Researcher: The target is an archaeal signal peptidase I: MEVLKGNFNEGNEKHRGWIIGHFIDEKSPFHSKDFEIKWGRYKKGDSKISIGKNLKSETLTIMIHGRLKIIFPEYKKTFILDKEGDYLFFPKNISHSWVAEEDCMIIGIRWPSIPNDQKIV

The starting binder is this nanobody: QVQLQESGGGLVQPGGSLRLSCAASGSTIRNNEVGWYRQAPGKQREPVAISDIDGYTEYAEPVKGRFTISRDNAQNKVYLQMNSLKPEDTAVYYCWLYQSRAKKQSWGQGTQVTVSS

A model of the two together, with the target as the first chain:
Amino acid sequence: MEVLKGNFNEGNEKHRGWIIGHFIDEKSPFHSKDFEIKWGRYKKGDSKISIGKNLKSETLTIMIHGRLKIIFPEYKKTFILDKEGDYLFFPKNISHSWVAEEDCMIIGIRWPSIPNDQKIV
Amino acid sequence: QVQLQESGGGLVQPGGSLRLSCAASGSTIRNNEVGWYRQAPGKQREPVAISDIDGYTEYAEPVKGRFTISRDNAQNKVYLQMNSLKPEDTAVYYCWLYQSRAKKQSWGQGTQVTVSS
């Protein structure tokens, strides 16, 4: 095993921003069943309109820059992440969607990393 | 004006397989949500499989492990591989595309899938 240096703005197209998790080749140091990480770069207006939930995993979203609105329809609640370091944690089995209100860079973390853990609501 | 054209439906026995295809024109599928919904007689149209804007896949609980959504961004097509089909899967299946920046949904005309002995 060697020390690696790279840049996640390059070479992450295969998994569309997901850089660590169960879906990465098992020989890679970035393969993990313990957690998955998304390098989330969005343009203003990008959104996930489909409502989904994670059945067993928990989610932490960390704002690096931009403005991201995260929507929880079942609780009729909306949260805005718009300052460096803003975070939002939510537990398993909670419906959510999101809208980028400005160009954004976020880090998304879910744990554990499980195949087929997402359900459409 | 986005157009979505489904194909690959038909009659199949329980336990069989079908592969649905959706050709998109008027917009690319890259950087958009795409998916498949279905509507059985007398029921509301329901989501079956979604490939979200990030390309991560989500499934309705009854189809998990049996259905697989995939994309071909170069050919601008979306697929639904349907294995281990059950009579409960009988429905009209619709291709769906959401253009997030235009805030506009588009639907195909549907393709019938019938699972019967």

Modeller: All the structures and binding outcomes discussed here are computed, not measured.

Researcher: The first trial is S100G, in the binder's CDR3, numbering sequentially along each chain. Is it better, worse or a tie?

Modeller: Better, by prediction, so it becomes the parent, the design that new mutations build on. Ser100 rests against target Asp46 and Ser47, whereas Gly100 only grazes target Gly45 and Ser47. Since contact decreases, the gain may come from relieving crowding or letting the loop bend more easily.

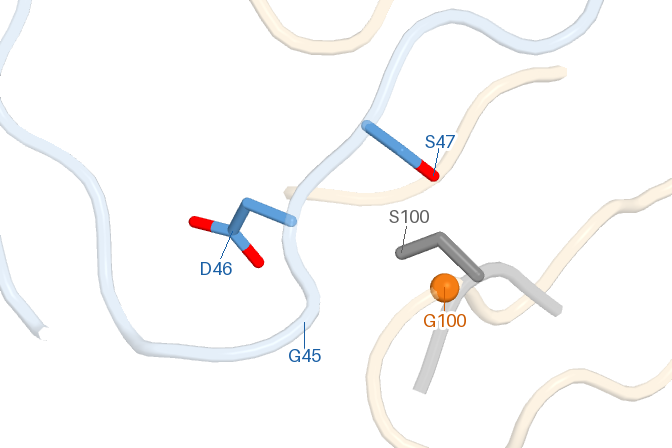
S100G beside target Gly45, Asp46 and Ser47, with the old side chain gray, the new residue orange and target residues blue. Only one of the repeated predictions is pictured each time, with dashes for its possible hydrogen bonds; the text goes by what most predictions agree on, which may be fewer bonds.

Researcher: Will the target be bound less tightly after R30E and I50Q together?

Modeller: Yes, weaker binding is predicted, and the parent stays. Binder position 30, in CDR1, has no lasting contact either way. In CDR2, Ile50 lies against target Ser50 and Ile120. Gln50 hydrogen-bonds to that serine but leaves Ile120, and binder Tyr56 loses target Phe23. Lost hydrophobic contact is a plausible cause, though the two mutations are not separated.

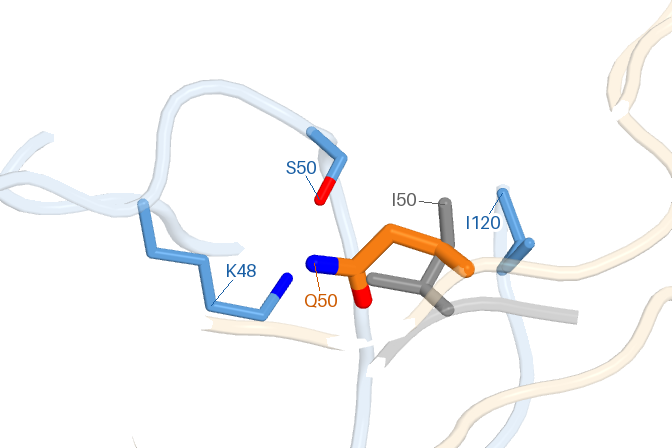
I50Q with target Lys48, Ser50 and Ile120.

Researcher: Where does G100E stand relative to the parent?

Modeller: Far behind in predicted binding, so Gly100 stays. The glutamate only brushes target Gly45 and Asp46. Binder Ile53 gains contact with target Lys48, but binder Arg101 loses its salt bridge to Asp46 and its contact with target Lys43. A negative charge beside Asp46 probably disturbs that pairing.

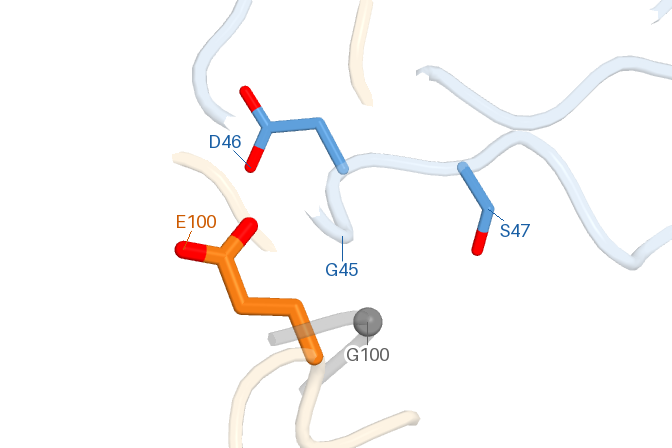
G100E with target Gly45, Asp46 and Ser47.

Researcher: How would you tag R30G with Y98F: better, worse or tie?

Modeller: Much worse in the prediction, and neither is kept. Gly30 gains a backbone hydrogen bond to target Arg16, and Phe98 in CDR3 sits against target Ile49 as the tyrosine does. These contacts do not explain the drop or show which mutation causes it.

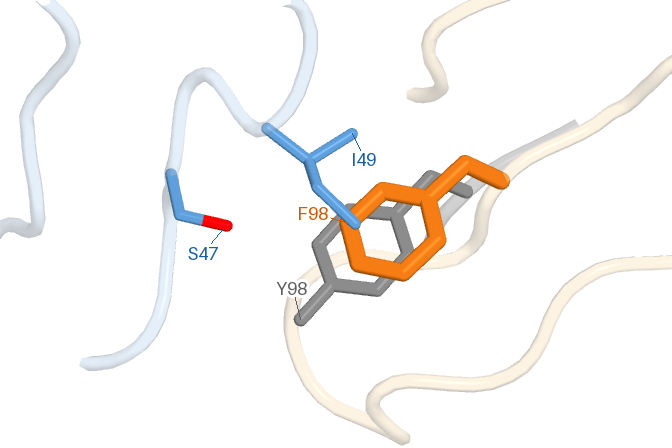
Y98F with target Ser47 and Ile49.

Researcher: Does G100A loosen the hold on the target?

Modeller: Yes, the modelled hold is weaker, and the parent is unchanged. Alanine restores the contact with target Asp46 and Ser47 that serine makes, yet like serine it trails glycine. Even a methyl group seems unwelcome, perhaps because the loop prefers a shape that glycine adopts most easily.

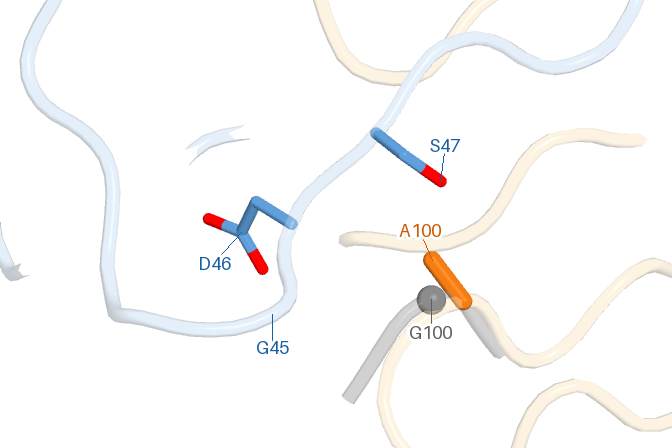
G100A with target Gly45, Asp46 and Ser47.

Researcher: Where does E33D, in CDR1, fall against the parent?

Modeller: Far behind, as computed, so it is dropped. Glu33 lies along target Lys48 and hydrogen-bonds to the backbone of target Ile49 and Ser50, as well as the Ser50 side chain. The variant cannot be placed reliably on the target, so its contacts are unknown. Aspartate keeps the charge but is one carbon shorter, and may fail to reach that backbone.

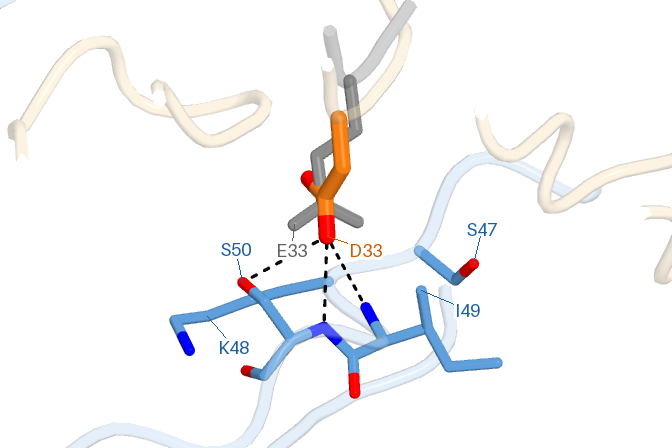
E33D with target Ser47, Lys48, Ile49 and Ser50.

Researcher: Better, worse or tie for D54G in CDR2?

Modeller: Worse by a wide predicted margin, and Asp54 stays. The aspartate forms a salt bridge with target Lys38 and a hydrogen bond with target Tyr42. Glycine can do neither, and merely skims target His15, Arg16, Trp18 and Lys38. Binder Tyr56 also comes away from target Phe23. The carboxylate appears to anchor this loop.

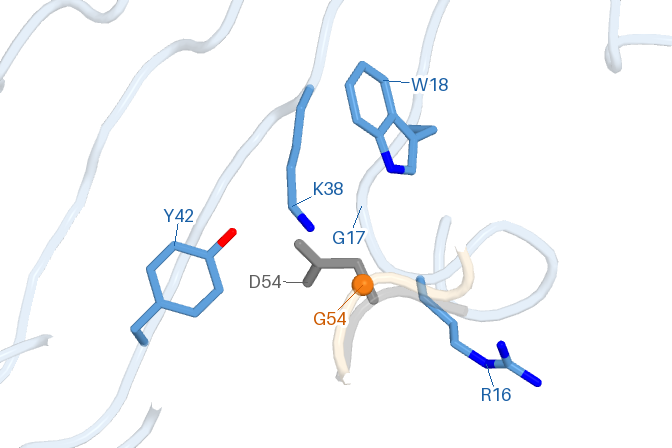
D54G with target Arg16, Trp18, Lys38 and Tyr42.

Researcher: Will binding be less tight with D54H?

Modeller: Yes, it is expected to be far less tight, so the parent stands. Histidine still hydrogen-bonds to target Tyr42, touches Lys38 and adds a bond to the target's Arg16 backbone, but the salt bridge is gone. Binder Tyr56 loses contact with target Trp18 and hydrogen bonds to Glu36 and Arg110, while binder Gln105 picks up target Ile49. Both replacements suggest that position 54 needs a compact, negative side chain.

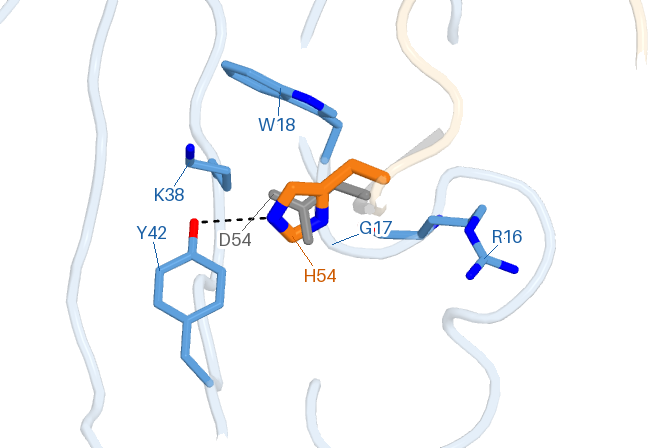
D54H with target Arg16, Trp18, Lys38 and Tyr42.

Researcher: Where does the pair N31G and Y59H stand?

Modeller: Ahead in predicted binding, and both enter the parent. Position 31 in CDR1 has no persistent target contact before or after. Position 59 in CDR2 keeps its backbone-to-backbone hydrogen bond with target Ile120. Elsewhere, binder Asp52 now meets target Lys48, and binder Tyr56 hydrogen-bonds to target His22. The loops may settle differently, but this trial cannot credit either mutation alone.

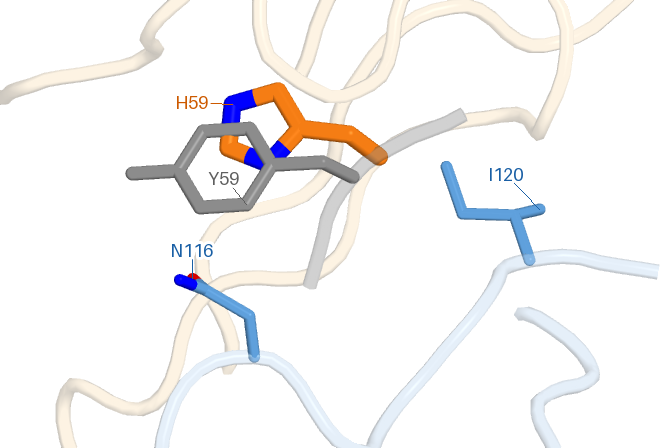
Y59H with target Asn116 and Ile120.

Researcher: Which tag goes on W96Y with Y98I?

Modeller: Worse, with a large predicted loss, and both are discarded. In the parent, Trp96 and Tyr98 of CDR3 both press against target Ile49. The variant has no dependable binding pose. Broad aromatic rings may be needed to cover that hydrophobic side chain or to support CDR3, though either mutation could be responsible.

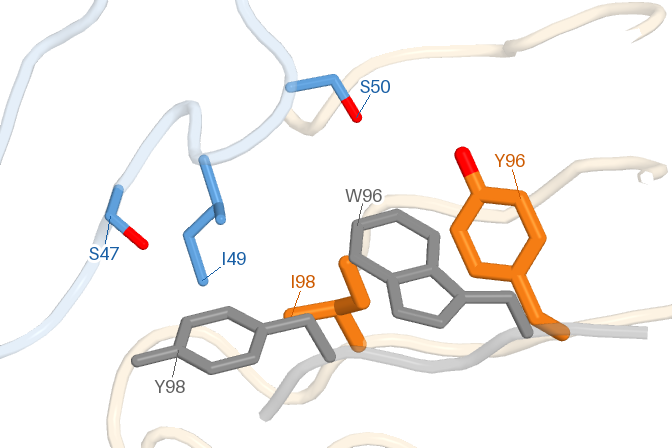
W96Y and Y98I with target Ser47, Ile49 and Ser50.

Researcher: Is the target held less tightly after I53Y with the reversal H59Y?

Modeller: Yes, far less tightly in the model, so neither carries forward. Ile53 in CDR2 nestles against target Tyr42, Asp46 and Trp98. Tyr53 keeps these and adds hydrogen bonds to Asp46 and, through its backbone, target Arg16. Position 59 keeps its backbone bond. Binder Asp54 and Arg101 gain backbone hydrogen bonds, but Asp54 no longer lies against target Tyr42, and binder Tyr56 loses target His22. The larger ring may displace its neighbours, although its effect is not isolated.

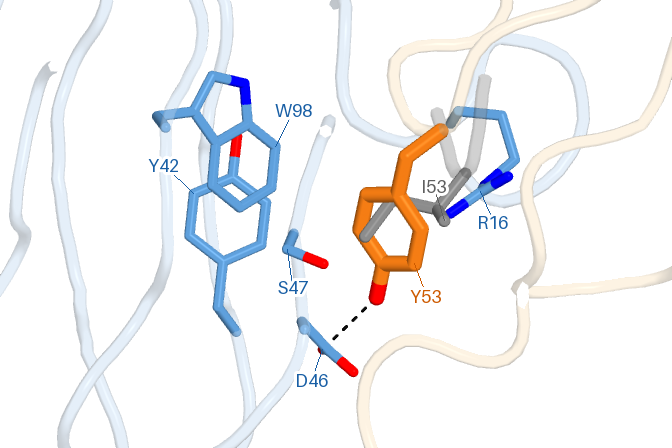
I53Y with target Arg16, Tyr42, Asp46 and Trp98.

Researcher: Where does Y56R, in CDR2, place relative to the parent?

Modeller: Ahead, the prediction says, and it becomes the new parent. Tyr56 contacts target Trp18, Phe23 and Gln118 and hydrogen-bonds to His22 and Glu36. Arginine still lies against Trp18 and Phe23, gives up His22, hydrogen-bonds to Gln118 and forms a salt bridge with Glu36. That charge pairing probably outweighs repulsion from target Arg110 nearby.

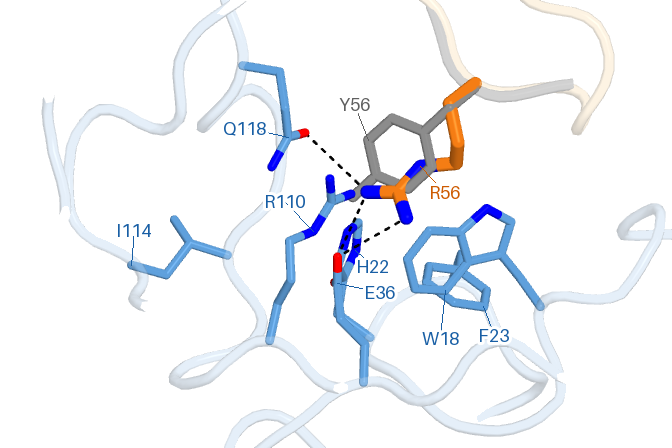
Y56R with target Trp18, His22, Phe23, Glu36, Arg110 and Gln118.

Researcher: On this parent, is the reversal G100S better, worse or a tie?

Modeller: Worse, as modelled, so glycine remains. Serine hydrogen-bonds to the backbone of target Gly45 and Ser47 and leans on Asp46 and Ser47, where glycine hardly touches the target. The extra contacts again bring no benefit, which fits a need for room or backbone freedom here.

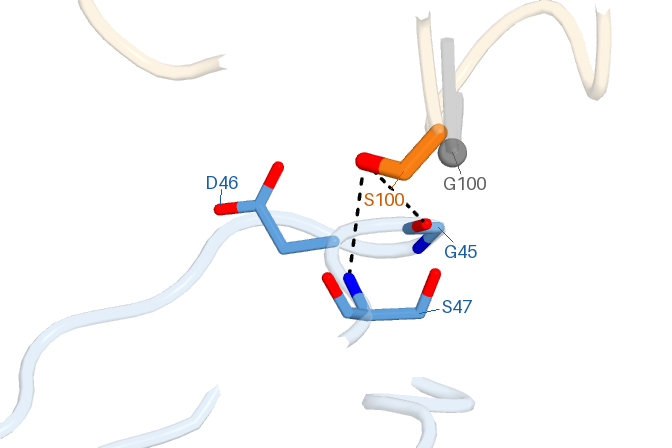
G100S with target Gly45, Asp46 and Ser47.

Researcher: Will D52Y, in CDR2, make binding less tight?

Modeller: Yes, predicted binding falls sharply, and Asp52 is retained. The aspartate sits against target Lys48, while the tyrosine variant yields no trustworthy pose. A bulky ring may not fit there, and removing a negative charge beside the lysine could add to the cost.

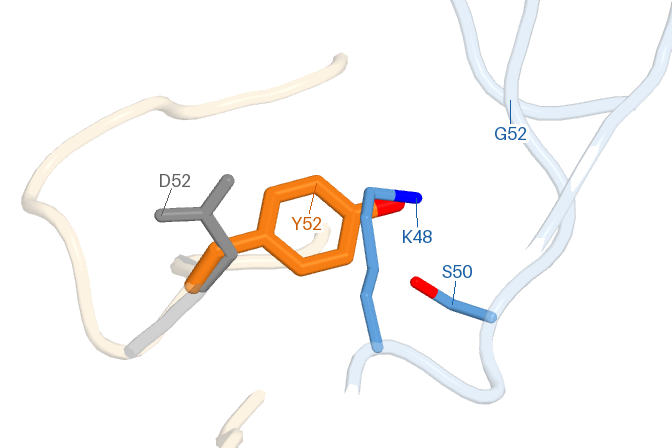
D52Y, laid onto the parent's pose, with target Lys48, Ser50 and Gly52.

Researcher: Where does E58M, also in CDR2, stand?

Modeller: About level in computed binding, so the parent keeps Glu58. The glutamate forms a salt bridge with target Lys48 and touches Gln118 and Lys119. Methionine loses the bridge but extends its contacts to target Ser50, Gly52 and Ile120, while binder Asp52 takes up a salt bridge with Lys48. These gains may offset the loss.

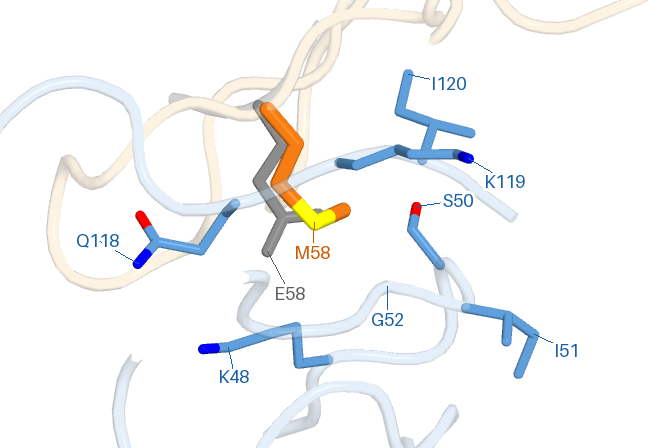
E58M with target Lys48, Ser50, Gly52, Gln118, Lys119 and Ile120.

Researcher: Better, worse or tie for R30K with E58S?

Modeller: Worse by prediction, and neither is adopted. Binder Arg30 has only glancing contact with target Glu13 and Arg16, and Lys30 has no stable contact. Ser58 still touches target Gln118 and Lys119, but loses the Lys48 salt bridge without methionine's added contacts. That is a plausible cause, though R30K may contribute.

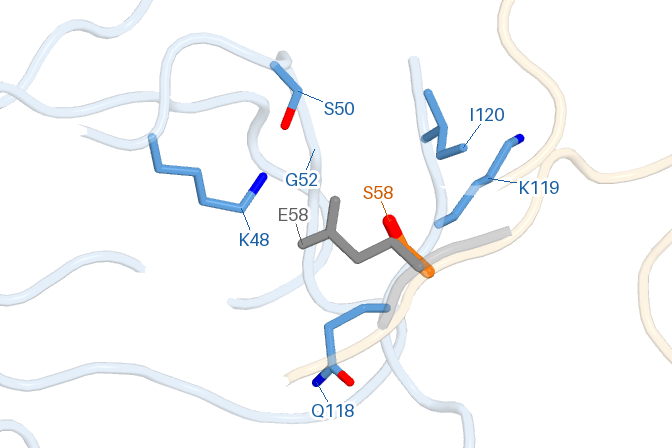
E58S with target Lys48, Gln118 and Lys119.

Researcher: Will the target be bound less tightly after H59Y alone?

Modeller: No, about equally tightly in the prediction, and His59 stays. Either residue bonds to target Ile120 backbone to backbone, which probably explains the tolerance. Binder Lys64, in the framework, gains a hydrogen bond to the target's Gln118 backbone. The tie hints that N31G drives the earlier paired gain and I53Y the paired loss, but those trials lack Arg56, so this remains an inference.

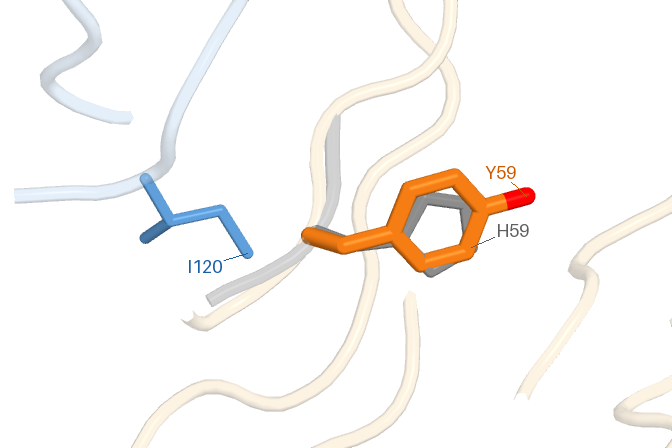
H59Y with target Ile120.

Researcher: Which design is best overall?

Modeller: The one carrying N31G, Y56R, Y59H and S100G. It is predicted to bind far better than the start, with a confidently modelled interface. Its sequence is: QVQLQESGGGLVQPGGSLRLSCAASGSTIRGNEVGWYRQAPGKQREPVAISDIDGRTEHAEPVKGRFTISRDNAQNKVYLQMNSLKPEDTAVYYCWLYQGRAKKQSWGQGTQVTVSS

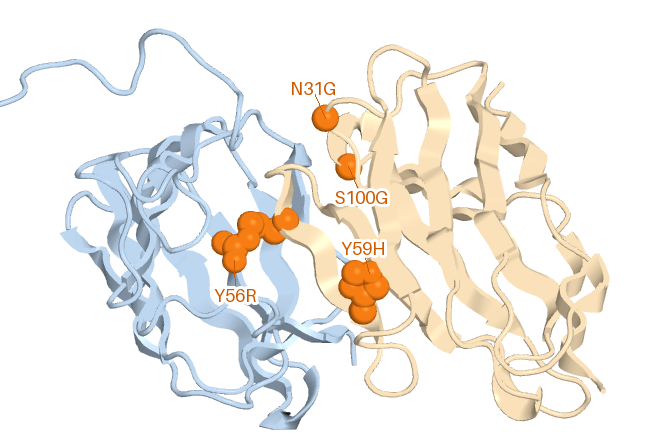
The final complex, with the target pale blue, the binder pale orange and the side chains that differ from the start as orange spheres.

Researcher: What does this target want from a binder?

Modeller: The predictions favor a CDR2 that complements the target's charges. Binder Asp54 pairs with target Lys38, and Arg56 reaches target Glu36 while lying against Trp18 and Phe23. Beside target Lys48, they favor the small Asp52 and a long side chain at binder position 58, either glutamate or methionine.

They also favor keeping binder Glu33, long enough to reach the backbone of target Ile49 and Ser50. Hydrophobic contact comes from binder Ile50 on target Ile120, Ile53 on target Tyr42 and Trp98, and the binder's Trp96 and Tyr98 on target Ile49, though these positions are tested only in paired mutations. Glycine is preferred at binder position 100 and possibly at 31, while position 59 accepts histidine or tyrosine.

The predictions disfavor shortening Glu33, removing the charge at 54, and placing a bulky ring at 52 or, probably, 53. Every side chain tried at 100 does worse than glycine, especially glutamate, and extra hydrogen bonds there do not improve predicted binding.